Client: Which surface of the Bacillales coenzyme PQQ synthesis protein D (PqqD) does this antibody Fv cover?

Consultant: A largely helical face, with neighbouring strands and loops, where hydrophobic side chains lie among charged ones. Every structure and binding effect here is a computational prediction, not a measurement.

Client: The target sequence is: MNILGADIIMKQFIRKSDYETTHSDDELIVLNTDESTVTKLNEQGGYCWSLLGEVQTVESLSKAIQQKYGSDTINKKSNIEVFLLKLMEYGLIKNVV

The starting design is: VH: EVQLQQSGPELVKPGASVKMSCKASGYDFGIRANHWVKQKPGQGLEWIGFIFARILYIKYNEKFKGKATLTSDKSSSTAYMELSSLTSKDSAVYYCARGIQGGFDKFYWGQGTTLTVSS VL: DVLMTQTPLSLPVSLGDQASISCRSSQSLKLFIFSYSLEWYLQKPGQSPKLLIYKGSNRASGVPDRFSGSGSGTDFTLKISRVEAEDLGVYYCFQDLLFPFTFGGGTKLEIK

In silico complex, binder last:
Amino acid sequence: MNILGADIIMKQFIRKSDYETTHSDDELIVLNTDESTVTKLNEQGGYCWSLLGEVQTVESLSKAIQQKYGSDTINKKSNIEVFLLKLMEYGLIKNVV
Amino acid sequence: EVQLQQSGPELVKPGASVKMSCKASGYDFGIRANHWVKQKPGQGLEWIGFIFARILYIKYNEKFKGKATLTSDKSSSTAYMELSSLTSKDSAVYYCARGIQGGFDKFYWGQGTTLTVSS
Amino acid sequence: DVLMTQTPLSLPVSLGDQASISCRSSQSLKLFIFSYSLEWYLQKPGQSPKLLIYKGSNRASGVPDRFSGSGSGTDFTLKISRVEAEDLGVYYCFQDLLFPFTFGGGTKLEIK
Repeated sequence: MNILGADIIMKQFIRKSDYETTHSDDELIVLNTDESTVTKLNEQGGYCWSLLGEVQTVESLSKAIQQKYGSDTINKKSNIEVFLLKLMEYGLIKNVV
Repeated sequence: EVQLQQSGPELVKPGASVKMSCKASGYDFGIRANHWVKQKPGQGLEWIGFIFARILYIKYNEKFKGKATLTSDKSSSTAYMELSSLTSKDSAVYYCARGIQGGFDKFYWGQGTTLTVSS
Repeated sequence: DVLMTQTPLSLPVSLGDQASISCRSSQSLKLFIFSYSLEWYLQKPGQSPKLLIYKGSNRASGVPDRFSGSGSGTDFTLKISRVEAEDLGVYYCFQDLLFPFTFGGGTKLEIK
């Protein structure tokens, strides 16, 4: 309970496994072979996915998105926060202690 | 598959606090995020927040910061919500919800806990 | 906060009619993932909400095929091809893209 109420910004994330991916048009398709599910990411989601090969935070992803695409609503920390939590729930990334 | 059992109705006086529970039963190999939702009588639904016990993370709707406190007990698969400094505006049915895979977009809901705050 | 506007507030129908419920969000409900972060729930009197549609158009397990969800961007529609008595209640749309997560105001489906 020592981080209850804390913002997700301090937590570290990394891809849970080297899941198979494929590109189709502007989509990155991630196959979760552990759960037999498919997740389709757009260009910006795919960019975040590529960075998640190494440890990332909401802050580091926010900065990377801002540097590549400019500062607008898409790089807000809250948007990235929800995205990472969804990837966690989809079993695609894990929290690094 | 997962069933959520919420604690029984509460009748409390203004200024008090109440702690309600939400226990998962049935088959569940993982800890999912536990969401809470408020519904005033005859009104719509309002998201309070969630606790994601696996990663020790809590997110509140700003409207409920200071009002609601979310905790959980992993060993019993039970989530808790405490509401403090109660007023009549807190009288509502409170639902807990847990996601199946993807957490936020496929809720199973508990039966609700009715809270009545009355002098 | 993302505002979710449902219309109509009340939808009286005869059994067997088609029903159509609209949900409009104040901003797009798609960002990083190719799916809309938009769900539909039905709440029958005295019951908790039950999931009908997730990610804009996918029926939840056990939901009859007379229910369909569609839409894109900010405009979403729930359709019931032939209303049955068990479909009566209040329908809510819900967005889970941006904190705080928000519900629409509800649409009451009732028999005329």

Numbering is sequential along each chain. Binder residues are called heavy or light, and all others are the target's. What does heavy K59→R in CDR-H2 do?

Consultant: It is predicted to be neutral, so the start remains the working design. Arginine keeps the positive charge and, like lysine, forms a salt bridge with E81.

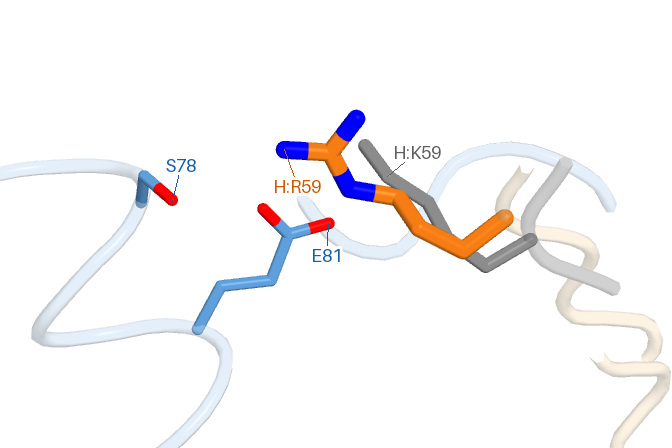
Heavy K59→R near S78 and E81, with the old side chain gray, the new one orange and target residues blue. Each close-up shows one of several predicted models, with close polar atoms joined by dashes; the description keeps to bonds found in a majority of the models.

Client: And heavy F52→V, in the same loop?

Consultant: Predicted binding is about unchanged, and phenylalanine stays. Its ring rests against M88 and E89, while valine only grazes M88. A new salt bridge from heavy R32 to E89 may compensate.

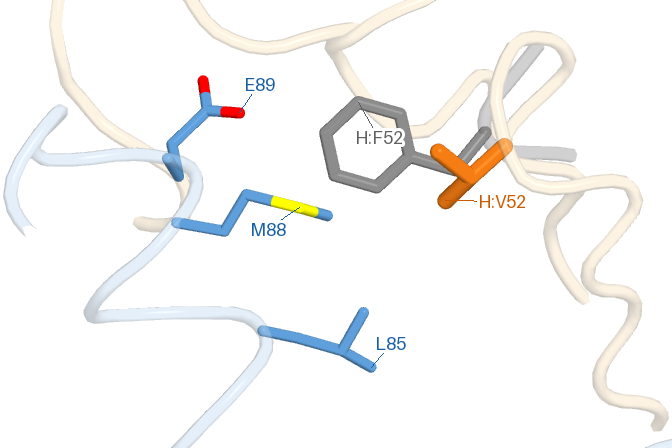
Heavy F52→V with L85, M88 and E89.

Client: What about heavy Y57→N/G102→Y?

Consultant: The pair is a predicted loss and is dropped. In CDR-H2, heavy Y57 lies against D7, I8 and L85 and hydrogen-bonds to E81; the small, polar asparagine retains only I8. In CDR-H3, heavy G102 makes a backbone hydrogen bond with E89, whereas tyrosine finds no lasting contact. Either substitution could be responsible.

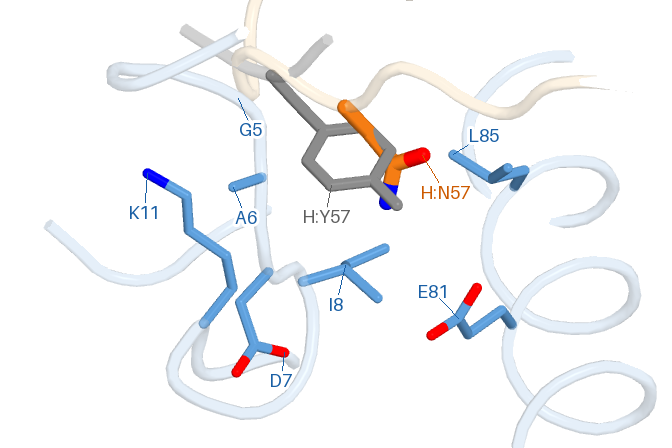
Heavy Y57→N with surrounding residues including D7, I8, E81 and L85.

Client: How does light F101→V in CDR-L3 fare?

Consultant: It is expected to be a far weaker binder and is set aside. Phenylalanine sits against V82, but with valine the complex cannot be placed reliably. The ring may supply reach or loop support that valine lacks, though no new contacts are available to confirm this.

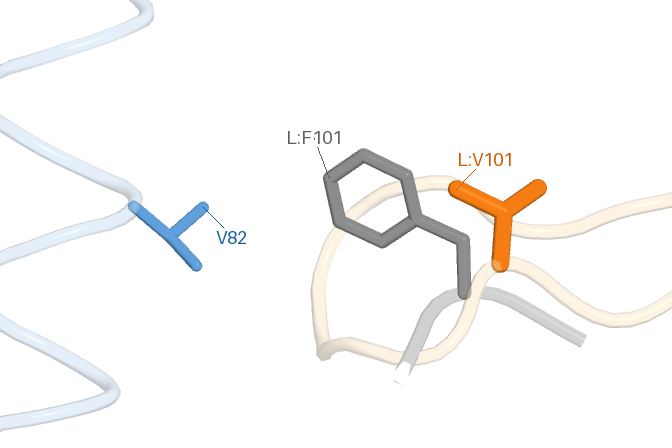
Light F101→V beside V82.

Client: What happens with heavy I58→T/K59→Q?

Consultant: It scores level with the working design and is not kept. Threonine gives up isoleucine's contact with L4, and uncharged glutamine only brushes E81. Neither the L4 contact nor the salt bridge appears essential.

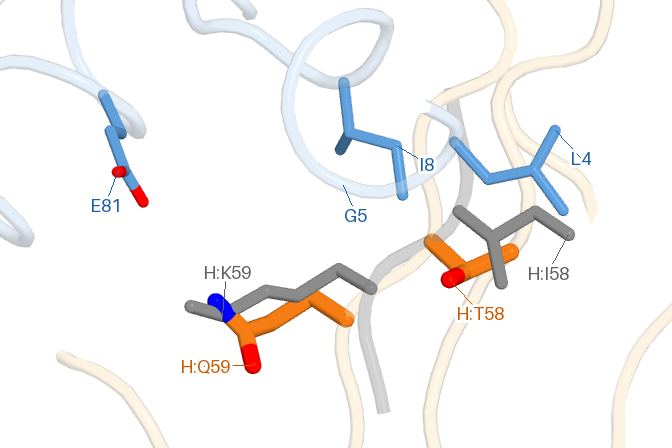
Heavy I58→T/K59→Q with L4, G5, I8 and E81.

Client: And heavy Y57→F/G99→I?

Consultant: This is a predicted gain and becomes the working design. Phenylalanine loses tyrosine's hydrogen bond but lies against E81 and L85. Heavy position 99, in CDR-H3, has no persistent target contact before or after, so any effect there is probably indirect. Meanwhile, heavy R32 gains a hydrogen bond to the E89 backbone and heavy I55 reaches F13. Neither substitution can take the credit alone.

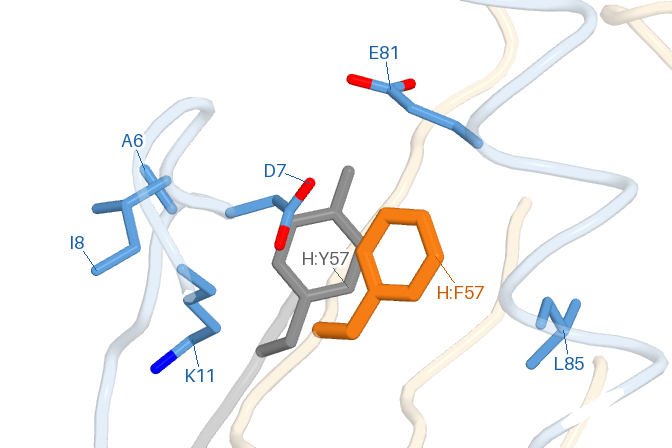
Heavy Y57→F with surrounding residues including I8, E81 and L85.

Client: What does light L97→E in CDR-L3 do?

Consultant: It is predicted to strengthen binding and joins the working design. Leucine only skims V82 and K86, while glutamate forms a salt bridge with K86, replacing the one from light D96. The longer acid may be better placed to meet that lysine.

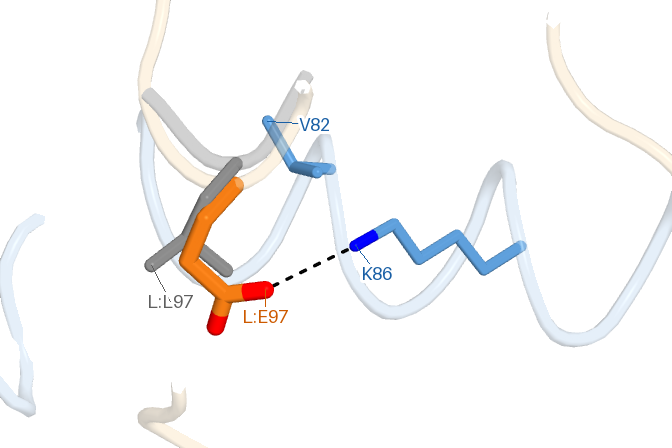
Light L97→E with V82 and K86.

Client: What about light F99→H/F101→I?

Consultant: That scores far below the working design and is discarded. Light F99 spans S78, E81 and V82, but the more polar histidine keeps only V82. Isoleucine loses the hold that light F101 has on V82. This patch seems to favor large hydrophobic rings, although the two effects cannot be separated.

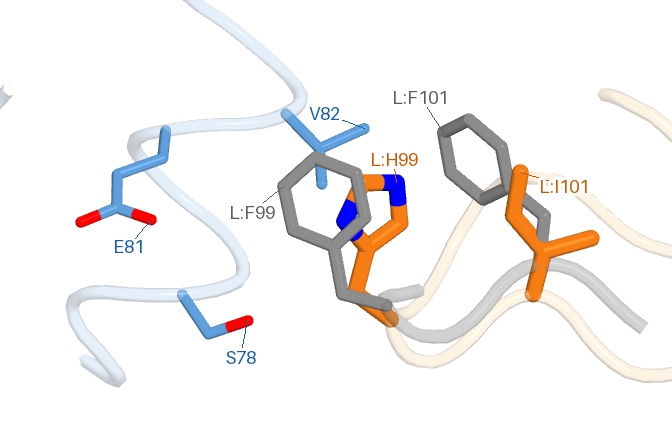
Light F99→H/F101→I with S78, E81 and V82.

Client: How does heavy R32→F in CDR-H1 fare?

Consultant: It is predicted to be neutral, so arginine stays. The hydrogen bond to the E89 backbone gives way to a ring resting against E89, apparently an even exchange.

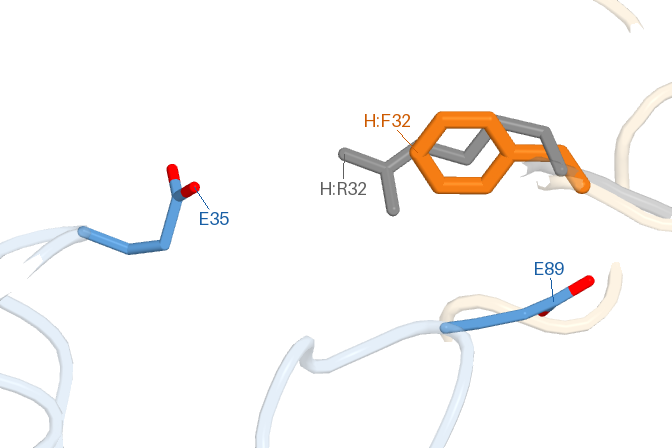
Heavy R32→F with E35 and E89.

Client: And heavy R32→K?

Consultant: The prediction shows no real change, and it is not adopted. Lysine preserves the hydrogen bond to the E89 backbone and also leans on that residue. Since phenylalanine does about as well, positive charge seems optional here.

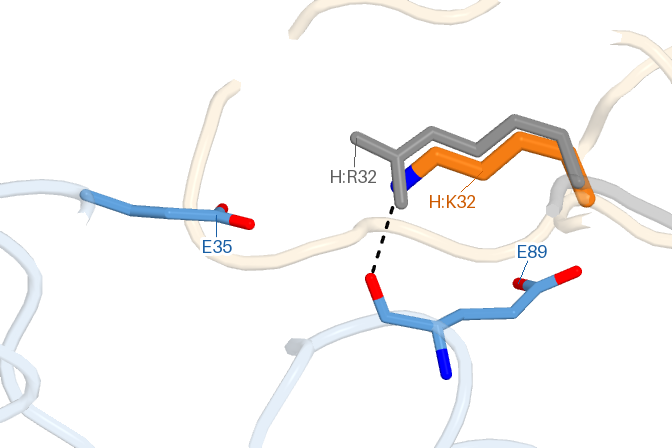
Heavy R32→K with E35 and E89.

Client: What comes of heavy F104→Y/light F32→A?

Consultant: The pair is predicted to weaken binding and is left behind. In CDR-H3, tyrosine keeps phenylalanine's contact with T37 and adds a hydrogen bond to E35. In CDR-L1, light F32 nestles among Q44, G45, C48, I65, I74, N79, I80 and F83; alanine retains only a backbone hydrogen bond to N42, and the binder shifts on the target. Removing the ring from this pocket is the likelier cause, though it is not isolated.

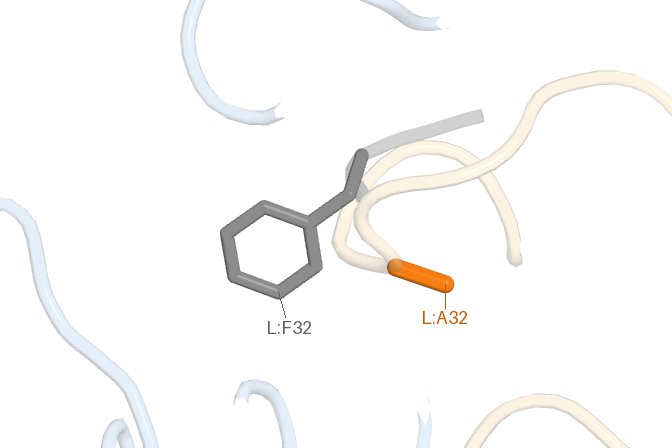
Light F32→A, with the earlier binder overlaid on the new pose and no target residue near enough to draw.

Client: And heavy F57→Y/light L31→V?

Consultant: Together they are predicted to be neutral and are not kept. Tyrosine still touches I8 but loses L85. In CDR-L1, valine preserves leucine's contact with N79 and its backbone hydrogen bond to N42. This result cautions against crediting the earlier predicted gain to heavy F57 alone.

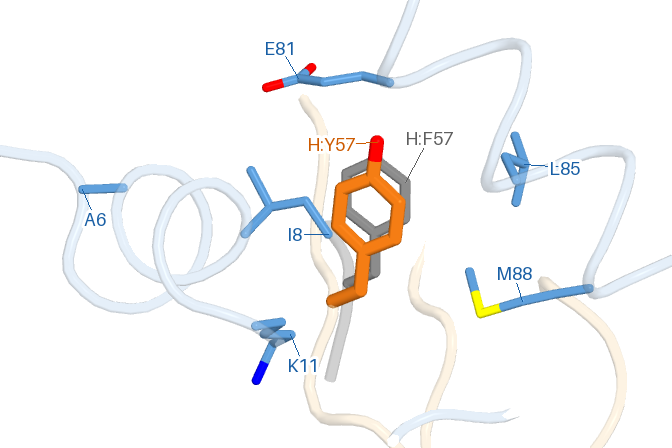
Heavy F57→Y with surrounding residues including I8, E81 and L85.

Client: What about light D96→A/F99→M?

Consultant: This step is predicted to be deleterious, so the working design stands. Alanine loses the backbone hydrogen bond that light D96 makes to K86, perhaps because the loop settles differently. Flexible methionine keeps V82 but misses the ring's contacts with S78 and E81. Both may contribute.

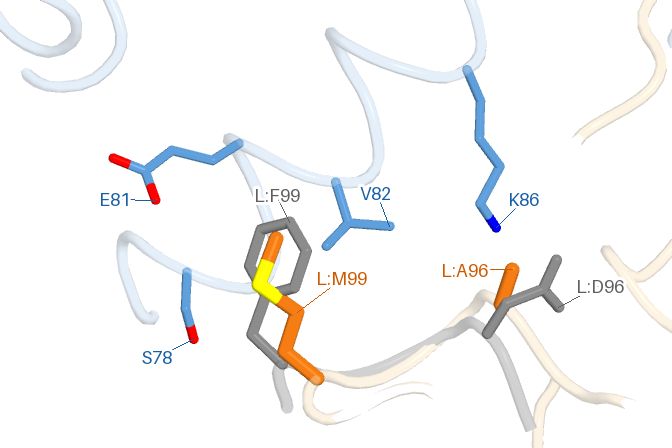
Light D96→A/F99→M with S78, E81, V82 and K86.

Client: What does light F34→A in CDR-L1 do?

Consultant: It is predicted to be beneficial and enters the working design. Alanine keeps the backbone hydrogen bond with K40 and the contacts with E27, K40 and N42, and adds L41. The ring seems unnecessary, and a small side chain may fit this strand edge more easily, though the contacts differ too little to settle why.

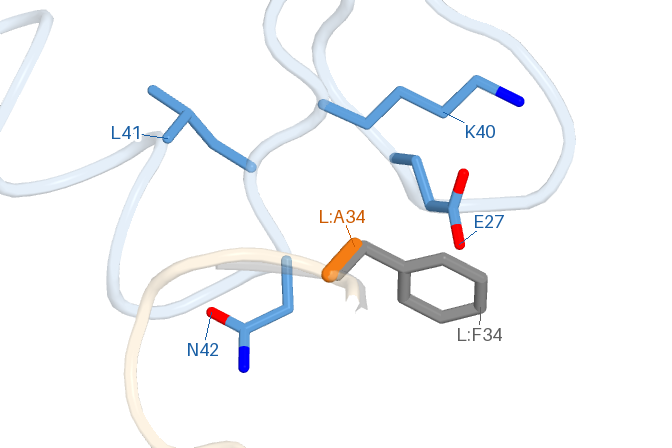
Light F34→A with E27, K40, L41 and N42.

Client: And light E97→K?

Consultant: It is a large predicted loss, so glutamate stays. The salt bridge to K86 disappears, and lysine makes only glancing contact with N79, V82 and K86. Light D96 regains its own bridge, evidently without compensating. Acid ranks above leucine here and lysine well below the acid, consistent with attraction to K86 turning into repulsion.

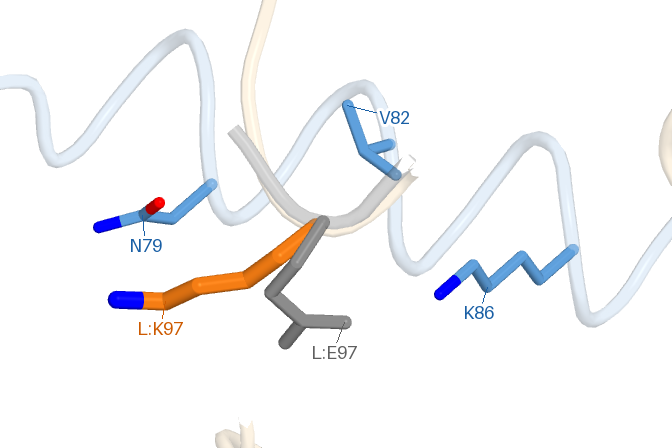
Light E97→K with N79, V82 and K86.

Client: Which design comes out best overall?

Consultant: The one carrying heavy Y57→F/G99→I and light F34→A/L97→E. It is expected to be a far stronger binder than the start, and its interface is modelled with confidence.

Its sequence is: VH: EVQLQQSGPELVKPGASVKMSCKASGYDFGIRANHWVKQKPGQGLEWIGFIFARILFIKYNEKFKGKATLTSDKSSSTAYMELSSLTSKDSAVYYCARIIQGGFDKFYWGQGTTLTVSS VL: DVLMTQTPLSLPVSLGDQASISCRSSQSLKLFIASYSLEWYLQKPGQSPKLLIYKGSNRASGVPDRFSGSGSGTDFTLKISRVEAEDLGVYYCFQDELFPFTFGGGTKLEIK

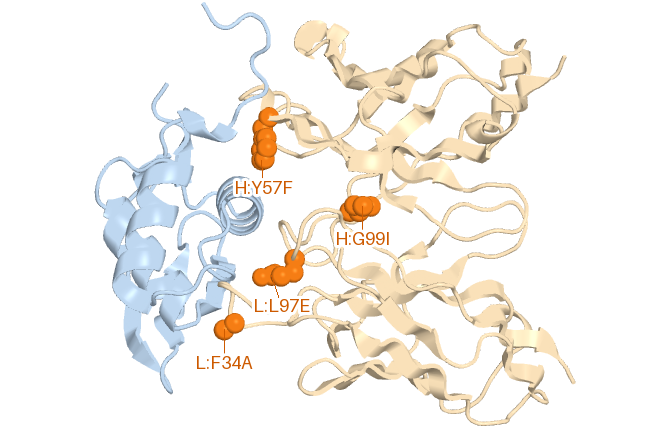
The whole final complex, with the target pale blue, the binder pale orange and side chains that differ from the start as orange spheres.

Client: So what does this target want from a binder?

Consultant: The predictions favor aromatic rings at light 99 and 101 over V82, and at light 32 in the pocket around I80 and F83, although only light 101 is tested alone. They favor glutamate at light 97 facing K86, with light D96 retained, and a small side chain at light 34, where the backbone pairs with K40. An aromatic residue at heavy 57 near I8 and L85, with isoleucine at heavy 99, also fares well. Heavy 32, 52, 58 and 59 tolerate the substitutions tried. The predictions argue against a positive charge at light 97, and against trading the rings at light 32, 99 and 101 for smaller, more flexible or more polar side chains.